# A nanobody against a halobacterial output domain

The surface this nanobody covers is a patch of loops, with some helix and strand, that carries several acidic side chains. It belongs to a halobacterial output domain-containing protein from Natrialbaceae.

Target sequence: MSSTDDSMDSADSQDGTVVTTFDPTGTERASEAIVTAVAAVHDTDRKSLGPLYDAVDPDALNALVAHAHRVADAATHELWFVYEGLDIGVRTDGEIHVRDSSTQAK

Starting nanobody: DVQLVESGGGVVQPGGSLRLSCVASGYTYSFLWTGWYRQAPGKEREKVAHITSGGSTEYADSAKGRFTISRDESKNTVYLQMNSLRPEDTAAYYCRARASGSGEKYWGQGTLVTVSS

Here is the predicted structure of the unmutated complex.
């Protein structure tokens, strides 16, 4: 059995972006992976986050990822939205990018 | 270097109120989140309240309805308003925050709250 959650852990990024991955052909849906990643960034329970639906339709998002894998030579699609004060970038190849929506300090 | 400094602790009778403050200095970016934790003598430190950069809040069951976390961005300050205080709220209260950009987490030094008659 592969190590738990290692494939979903983010790597530190040079520009403050946290990148994590999910298997777009696996059983975990993109919507679930997003909520897990955001909960980790905020160090909070998934249940304490606002519903993803307020930021993006999770069924539409999951359908987009699934469709991209049916079309074998399709270009990677990328969708960006704000969720929980973070810029979320979802790539249909299974990358999730989490950026701080507000980079201005002071 | 980031420093978190708590204030506002003290001795209060049951049913009283206190407002704790956590002031951040030495940091030029916002925090991803700020939280309040407490540790009673002989107990493990526990999360009391949490606020994200998106404004979502989380409270321990023992704090719900009595405590309110809030943020004043203009003063780099996070507050914990504690109402209807009980003797079991007696603890050292600590501020914790996670910096945006670096992702590093910081603790404050703590402020003591004593609720007794």
């Amino acid at each position: 059995m592969s190590s738990t959650d290692d494939s979903m852990d983010s790597a530190d990024s040079q520009d403050g972006t946290v990148v994590t991955t999910f298997d777009p052909t696996g059983t975990e849906r993109a919507s679930e992976a997003i909520v897990t990643a955001v909960a980790a960034v905020h160090d909070t329970d998934r249940k304490s986050l606002g519903p993803l639906y307020d930021a993006v339709d999770p069924d539409a998002l999951n359908a987009l990822v699934a469709h991209a894998h049916r079309v074998a030579d399709a270009a990677t699609h990328e969708l960006w939205f704000v969720y929980e004060g973070l810029d979320i970038g979802v790539r249909t190849d299974g990358e999730i990018h989490v950026r701080d929506s507000s980079t201005q300090a002071k | 270097d980031v420093q978190l400094v708590e204030s506002g602790g003290g001795v209060v009778q049951p049913g009283g109120s206190l407002r704790l403050s956590c002031v951040a200095s030495g940091y030029t970016y916002s925090f991803l989140w700020t939280g309040w934790y407490r540790q009673a003598p002989g107990k493990e430190r526990e999360k009391v309240a949490h606020i994200t950069s998106g404004g979502s809040t989380e409270y321990a069951d023992s704090a719900k309805g009595r405590f309110t976390i809030s943020r004043d961005e203009s003063k780099n300050t996070v507050y914990l308003q504690m109402n209807s205080l009980r003797p079991e709220d007696t603890a050292a209260y600590y501020c914790r925050a996670r910096a945006s950009g670096s992702g590093e987490k910081y603790w404050g030094q703590g402020t003591l709250v004593t609720v007794s008659s």

The structures and binding effects here all come from prediction, not measurement. Numbering runs sequentially along each chain, with no antibody scheme. Each trial mutates the incumbent, the best design so far.

## Around target His42, Asp43 and Asp100

Might changing the binder's tryptophan 33 to tyrosine weaken binding? Yes, poorer binding is expected. Trp33, in CDR1, rests against target His42 and Asp43 and hydrogen-bonds to the latter. The variant cannot be placed reliably, perhaps because the smaller ring fills this site less well.

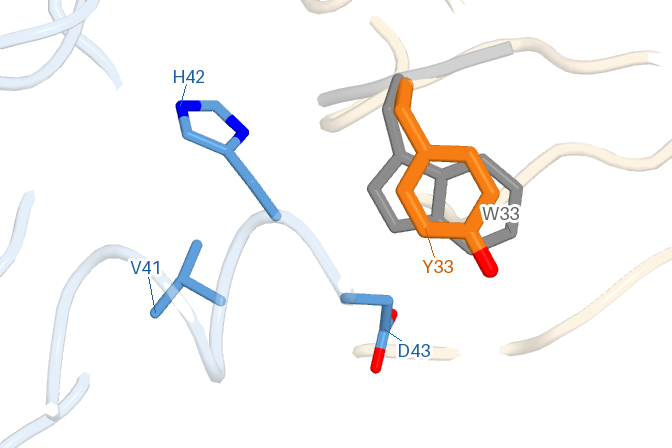
Tryptophan 33 to tyrosine, overlaid on the incumbent's pose, with the old side chain gray, the new one orange and target Val41, His42 and Asp43 blue. These views use one predicted model apiece and draw its polar contacts as dashes; the description keeps to bonds found in a majority of the models.

What should we expect from serine 53 to phenylalanine with serine 100 to arginine? Predicted binding is comparable, so the incumbent stays. Phe53 turns a glancing contact with target Gly85 into packing, and Arg100 replaces a hydrogen bond to target Asp100 with a salt bridge. Binder Trp33, Arg98 and Lys105 lose polar links to target Asp43, which may cancel the gains.

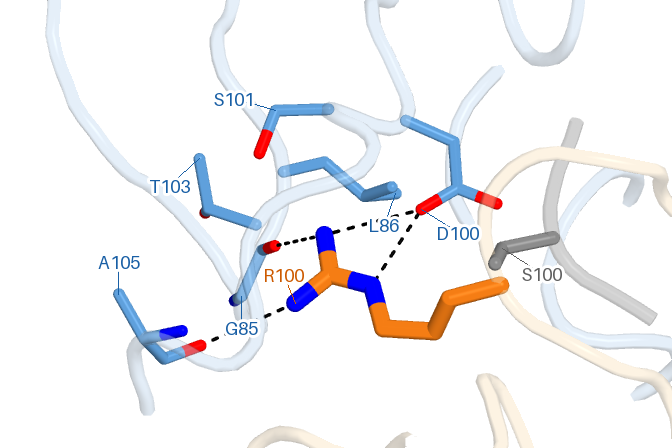
Serine 100 to arginine, with target Gly85, Leu86 and Asp100.

Would leucine 32 to threonine with glycine 101 to aspartate hurt the binder's grip? No, the predicted grip improves greatly, and this becomes the incumbent. Leu32 lies against target Val41, whereas the smaller, polar Thr32 hydrogen-bonds to target Asp100. Binder Lys47 and His50 gain bonds to target Asp43, while Trp33 and Arg98 lose theirs. Position 101 only grazes the target either way, which points toward threonine without isolating it.

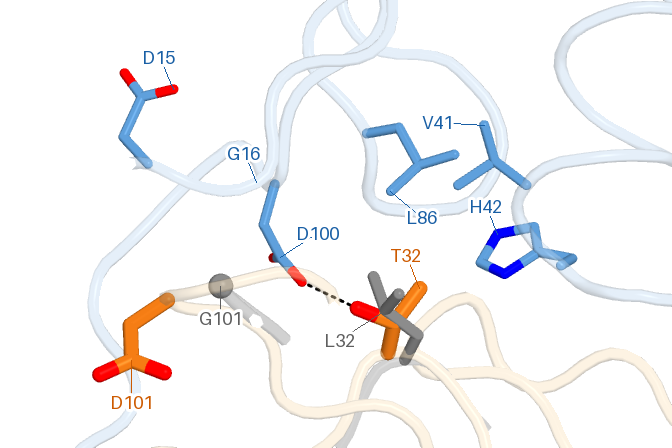
Leucine 32 to threonine and glycine 101 to aspartate, with target Gly16, Val41 and Asp100.

## CDR2 and its neighboring loops

Might glycine 54 to tyrosine bind more poorly? Yes, that is the prediction. Glycine hardly reaches target Glu84 and Gly85, while tyrosine covers both and hydrogen-bonds to the glutamate. But binder His50 loses contact with target Asp43, and binder Ser56 its bond to target Ser48, suggesting that the ring displaces the loop.

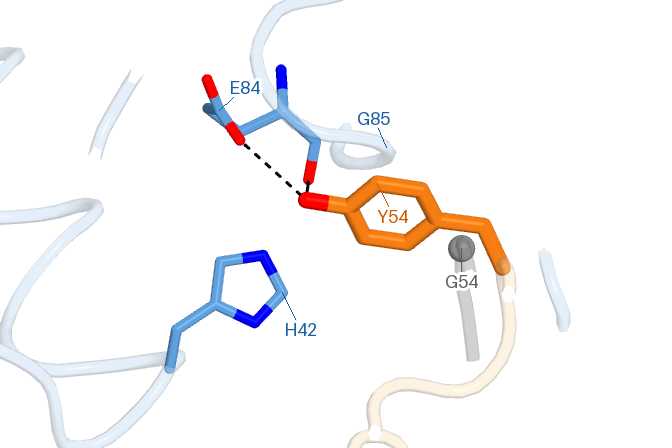
Glycine 54 to tyrosine near target His42, Glu84 and Gly85, with the old binder overlaid on the new pose.

How should tryptophan 33 to histidine, glutamate 58 to glutamine, arginine 98 to threonine and serine 100 to tyrosine fare together? Far worse, by prediction. The original residues engage target Val41 through Asp45, along with Ser48, Gly16 and Asp100. With so much altered, no dependable complex emerges, and we cannot blame any one mutation.

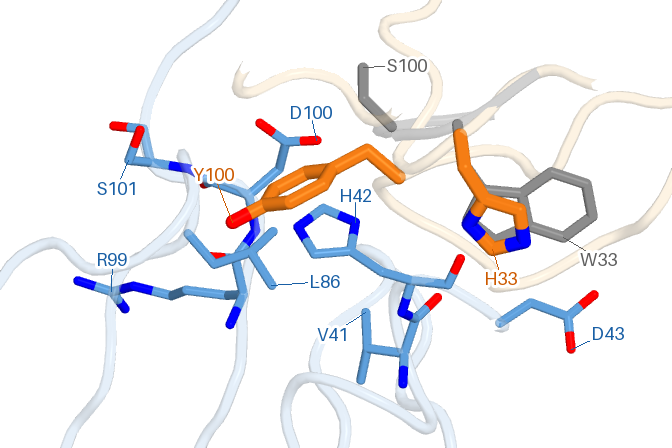
Serine 100 to tyrosine and tryptophan 33 to histidine, overlaid on the incumbent's pose, with target His42, Asp43 and Asp100.

Would threonine 28 to leucine, threonine 32 to isoleucine, threonine 52 to serine and serine 56 to arginine loosen the grip? Yes, modelled binding falls sharply. Isoleucine lacks the hydroxyl that Thr32 offers target Asp100, and serine has less surface than Thr52 to lay against target His42. Either could matter, but the variant's placement is too uncertain to tell.

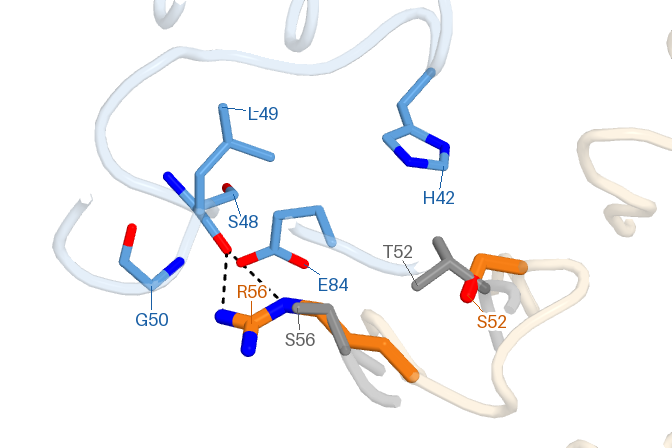
Serine 56 to arginine and threonine 52 to serine, with target His42, Ser48 and Glu84.

Might serine 53 to valine weaken binding? No, it is predicted to bind better, and Val53 joins the incumbent. Serine only brushes this region, whereas valine sits against target Gly85. Glycine leaves its backbone exposed, and a compact nonpolar group plausibly covers it without disturbing neighboring contacts.

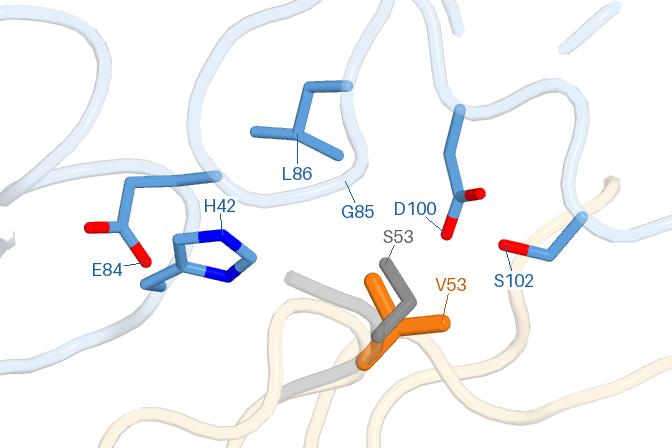
Serine 53 to valine, with target Glu84, Gly85 and Leu86.

## CDR3 and CDR1 beside target Asp100

Where does serine 100 to lysine leave us? With weaker predicted binding. Both side chains lean on target Asp100, and lysine forms no salt bridge despite its charge. Binder Asp101 gains backbone hydrogen bonds, but binder His50 loses its bond to the target Asp43 backbone, possibly the more valuable contact.

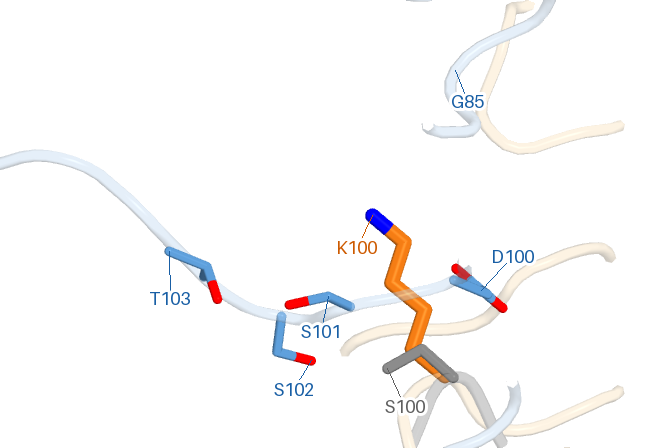
Serine 100 to lysine, with target Gly85, Asp100 and Ser101.

Would threonine 32 to leucine with serine 100 to arginine hurt? Yes, a large loss is predicted. Arg100 adds a salt bridge to target Asp100, but position 32 abandons that residue and returns to target Val41. The binder shifts, and its Lys47 and His50 lose the bonds to target Asp43 that arrived with Thr32. This reversal suggests that position 32 helps set how the whole nanobody sits.

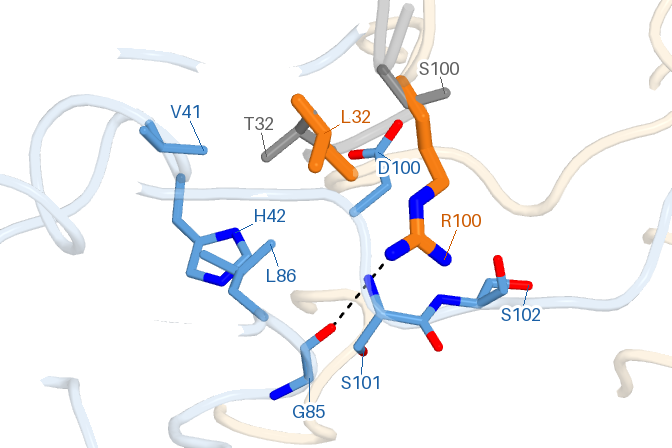
Serine 100 to arginine and threonine 32 to leucine, with target Val41, Gly85 and Asp100.

Might tyrosine 29 to serine and threonine 52 to isoleucine, together with threonine 32 to leucine and serine 100 to arginine, bind more poorly? Yes, far poorer binding is expected. In the incumbent, Tyr29 meets target Thr103 and Thr52 meets target His42; the variant has no trustworthy placement. The pair repeated from the previous trial may be enough to explain that.

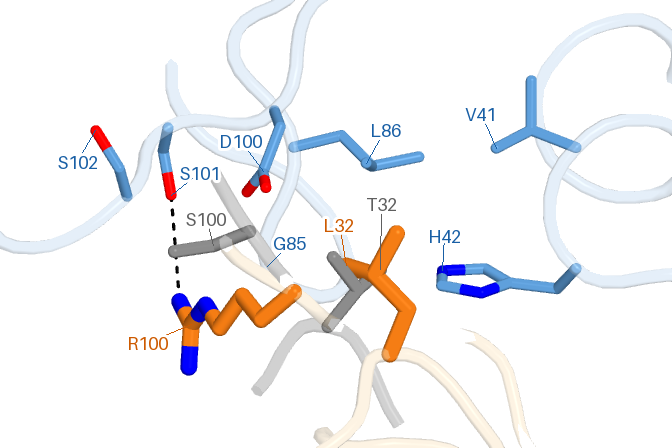
Serine 100 to arginine and threonine 32 to leucine, with target His42, Leu86 and Asp100.

What follows from arginine 98 to tryptophan alone? Predicted binding is greatly impaired. Arg98 only skims target Gly16, Val18, Val41 and Asp100 here, so its contacts do not explain the loss. The variant finds no convincing fit, and perhaps a rigid ring lacks room where a flexible chain passes.

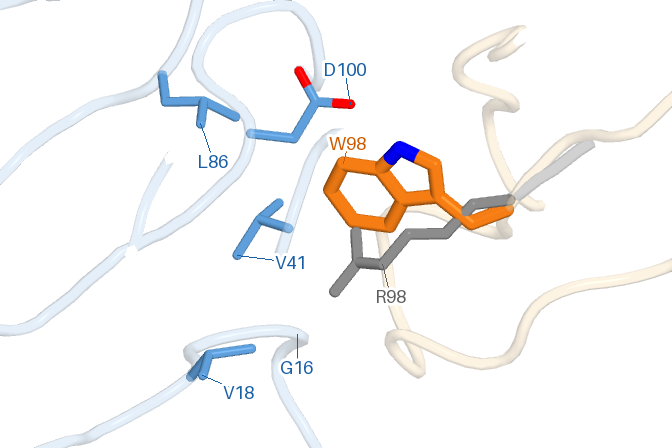
Arginine 98 to tryptophan, with target Gly16, Val18, Val41 and Asp100.

## CDR2 between target His42 and Glu84

Would histidine 50 to methionine cost the binder its grip? Yes, the computed grip is much weaker. His50 hydrogen-bonds to the backbone of target His42 and Asp43, while methionine, lacking the ring nitrogens, simply rests on target Thr44. Binder Lys47, Ser56 and Glu58 also lose polar contacts, so histidine appears to organize its surroundings.

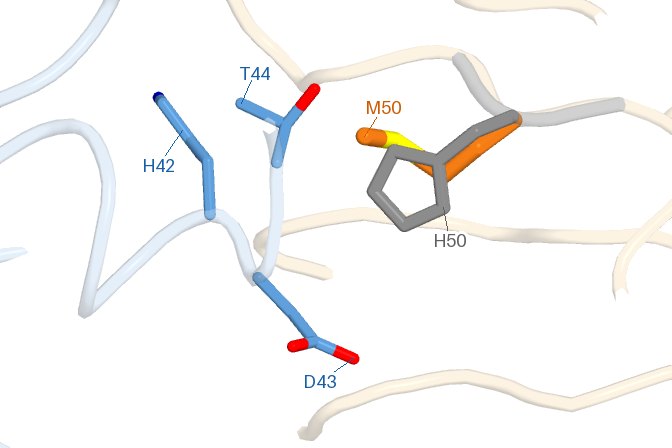
Histidine 50 to methionine, with target His42, Asp43 and Thr44.

Might threonine 52 to isoleucine, glycine 54 to serine, serine 56 to arginine and serine 102 to threonine weaken binding? No, better binding is expected, and all four enter the incumbent. Ile52 keeps the contact with target His42, and Ser54 adds a hydrogen bond to target Glu84. Arg56 trades serine's hydrogen bonds to target Ser48 and Glu84 for a salt bridge with that glutamate and packing against target Leu49. Binder Thr102 stays peripheral, while binder Ser30 gains a bond to target Ser102.

A hydroxyl and a positive charge both suit a carboxylate, though no single mutation can take the credit. Notice that Ile52 and Arg56 have each appeared in a losing combination: a group's outcome need not describe its members.

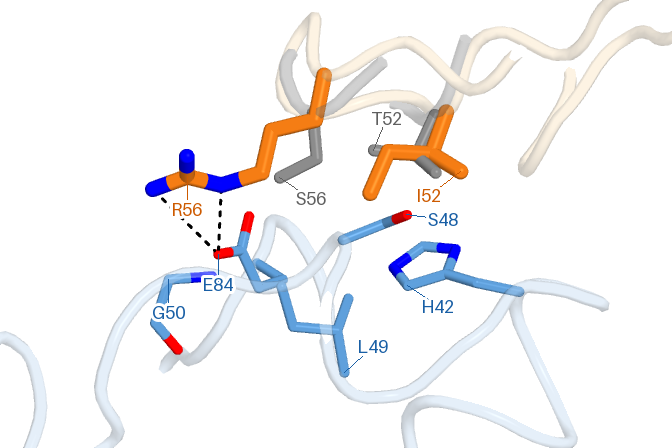
Serine 56 to arginine and threonine 52 to isoleucine, with target His42, Leu49 and Glu84.

## CDR1 and the loops around it

What would you expect of serine 30 to aspartate with serine 100 to tyrosine? Binding is predicted to decline. Asp30 gives up serine's hydrogen bond to target Ser102 and brings negative charge toward an acidic surface. Tyr100 extends the contact from target Asp100 to Ser101, but we cannot tell whether that helps or harms.

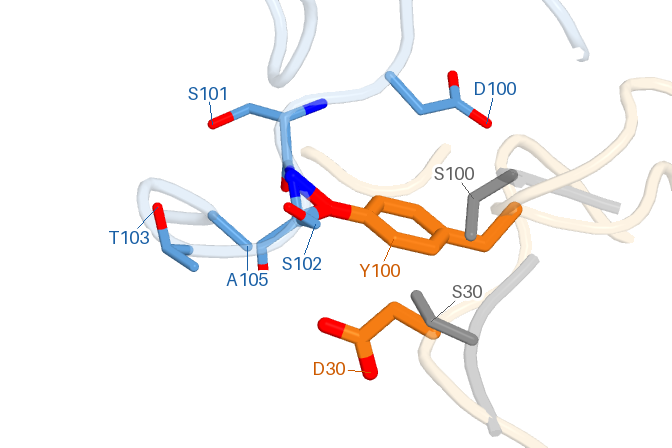
Serine 100 to tyrosine and serine 30 to aspartate, with target Asp100, Ser101 and Ser102.

Would phenylalanine 31 to valine with arginine 56 to glutamate hurt the grip? Yes, it weakens in the model. Glu56 puts a like charge beside target Glu84, where arginine makes a salt bridge. Repulsion is the natural inference, although position 31, with little target contact either way, might affect the loop's shape.

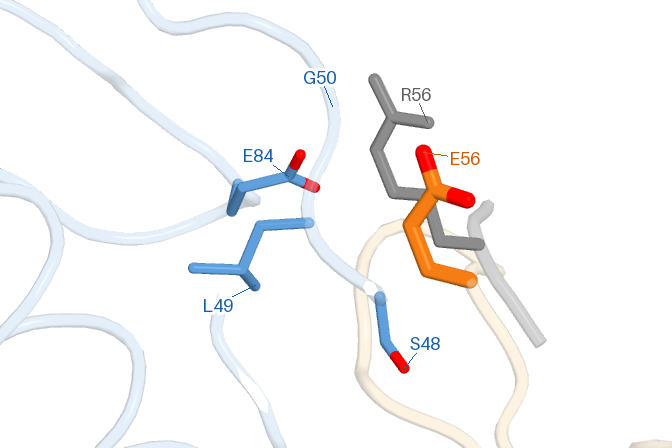
Arginine 56 to glutamate, with target Ser48, Leu49 and Glu84.

Might threonine 32 to histidine with tryptophan 33 to asparagine bind more poorly? Yes, the predicted loss is large, and no reliable arrangement emerges. Thr32 bonds to target Asp100, while Trp33 bonds to the target Val41 backbone and covers target His42 and Asp43. Histidine may crowd the first site, and asparagine may underfill the second.

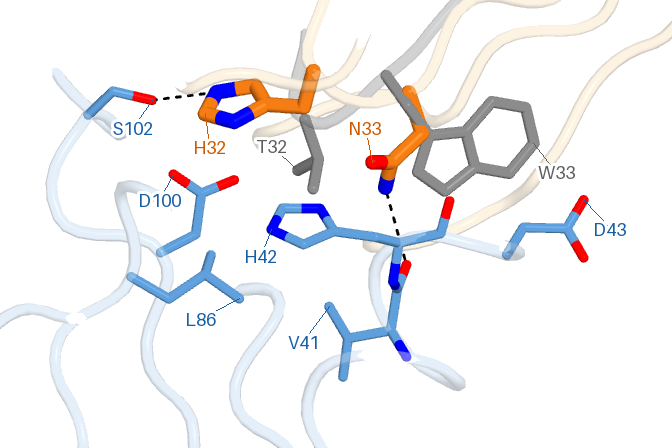
Tryptophan 33 to asparagine and threonine 32 to histidine, with target Val41, His42, Asp43 and Asp100.

## The edge near target Gly16 and Val18

How does tyrosine 29 to leucine with glycine 103 to tyrosine compare with the incumbent? Computed binding is far weaker. Position 29 loses a faint contact with target Thr103. Binder Tyr103 reaches target Val18, but binder Arg98 loses its bond to the target Gly16 backbone. These modest changes hardly explain the drop; CDR3 may need glycine's flexibility.

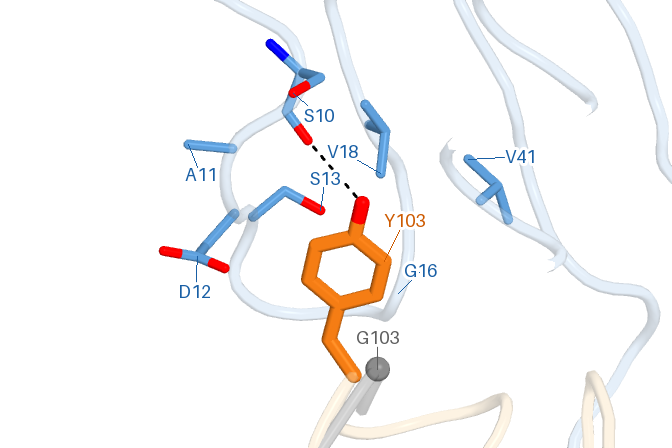
Glycine 103 to tyrosine, with target Ser13, Gly16 and Val18.

Would threonine 32 to alanine, arginine 98 to lysine, aspartate 101 to alanine and threonine 102 to tyrosine loosen the grip? Yes, weaker binding is expected. Two formerly peripheral positions gain contacts, Ala101 with target Arg99 and Asp100, and Tyr102 around target Gly16 and Val18. However, Ala32 cannot bond to target Asp100, and Lys98 moves from target Gly16 to Val41. The binder shifts, and its Trp33 switches its hydrogen bond from target Val41 to Asp43. Added packing at the edge apparently fails to repay a rearranged center.

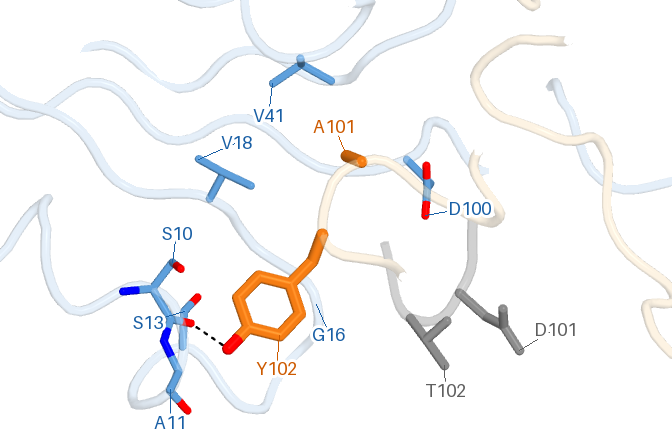
Aspartate 101 to alanine and threonine 102 to tyrosine near target Gly16, Val18 and Asp100, with the old binder overlaid on the new pose.

## The whole interface

The best design overall: DVQLVESGGGVVQPGGSLRLSCVASGYTYSFTWTGWYRQAPGKEREKVAHIIVSGRTEYADSAKGRFTISRDESKNTVYLQMNSLRPEDTAAYYCRARASDTGEKYWGQGTLVTVSS

It carries Thr32, Ile52, Val53, Ser54, Arg56, Asp101 and Thr102. Its interface is modelled with confidence, and it is predicted to bind far better than the starting nanobody.

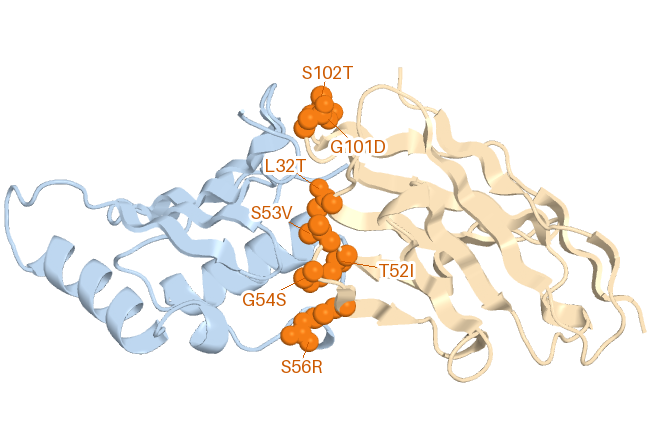
The final complex, with the target pale blue, the binder pale orange and side chains that differ from the start as orange spheres.

So what does this target want? Along its Val41, His42 and Asp43, the predictions favor rings that both pack and hydrogen-bond to backbone: binder Trp33 and His50, each supported by a single-mutation trial. Framework Tyr37 and Lys47 add polar partners for target Asp43, and binder Glu58 bonds to target Thr44 and Ser48. Facing target Asp100, they favor small hydroxyl side chains, Thr32 and Ser100. Around target Glu84 and Gly85, they favor compact, nonpolar Val53 and, as a group, Ile52, small polar Ser54 and positive Arg56.

They disfavor large rings at binder positions 54 and 98, lysine at 100 and, judging from combined mutations, negative charge at 56 or the loss of Thr32. Above all, they favor new contacts that leave the existing bonds around target His42 and Asp43 in place.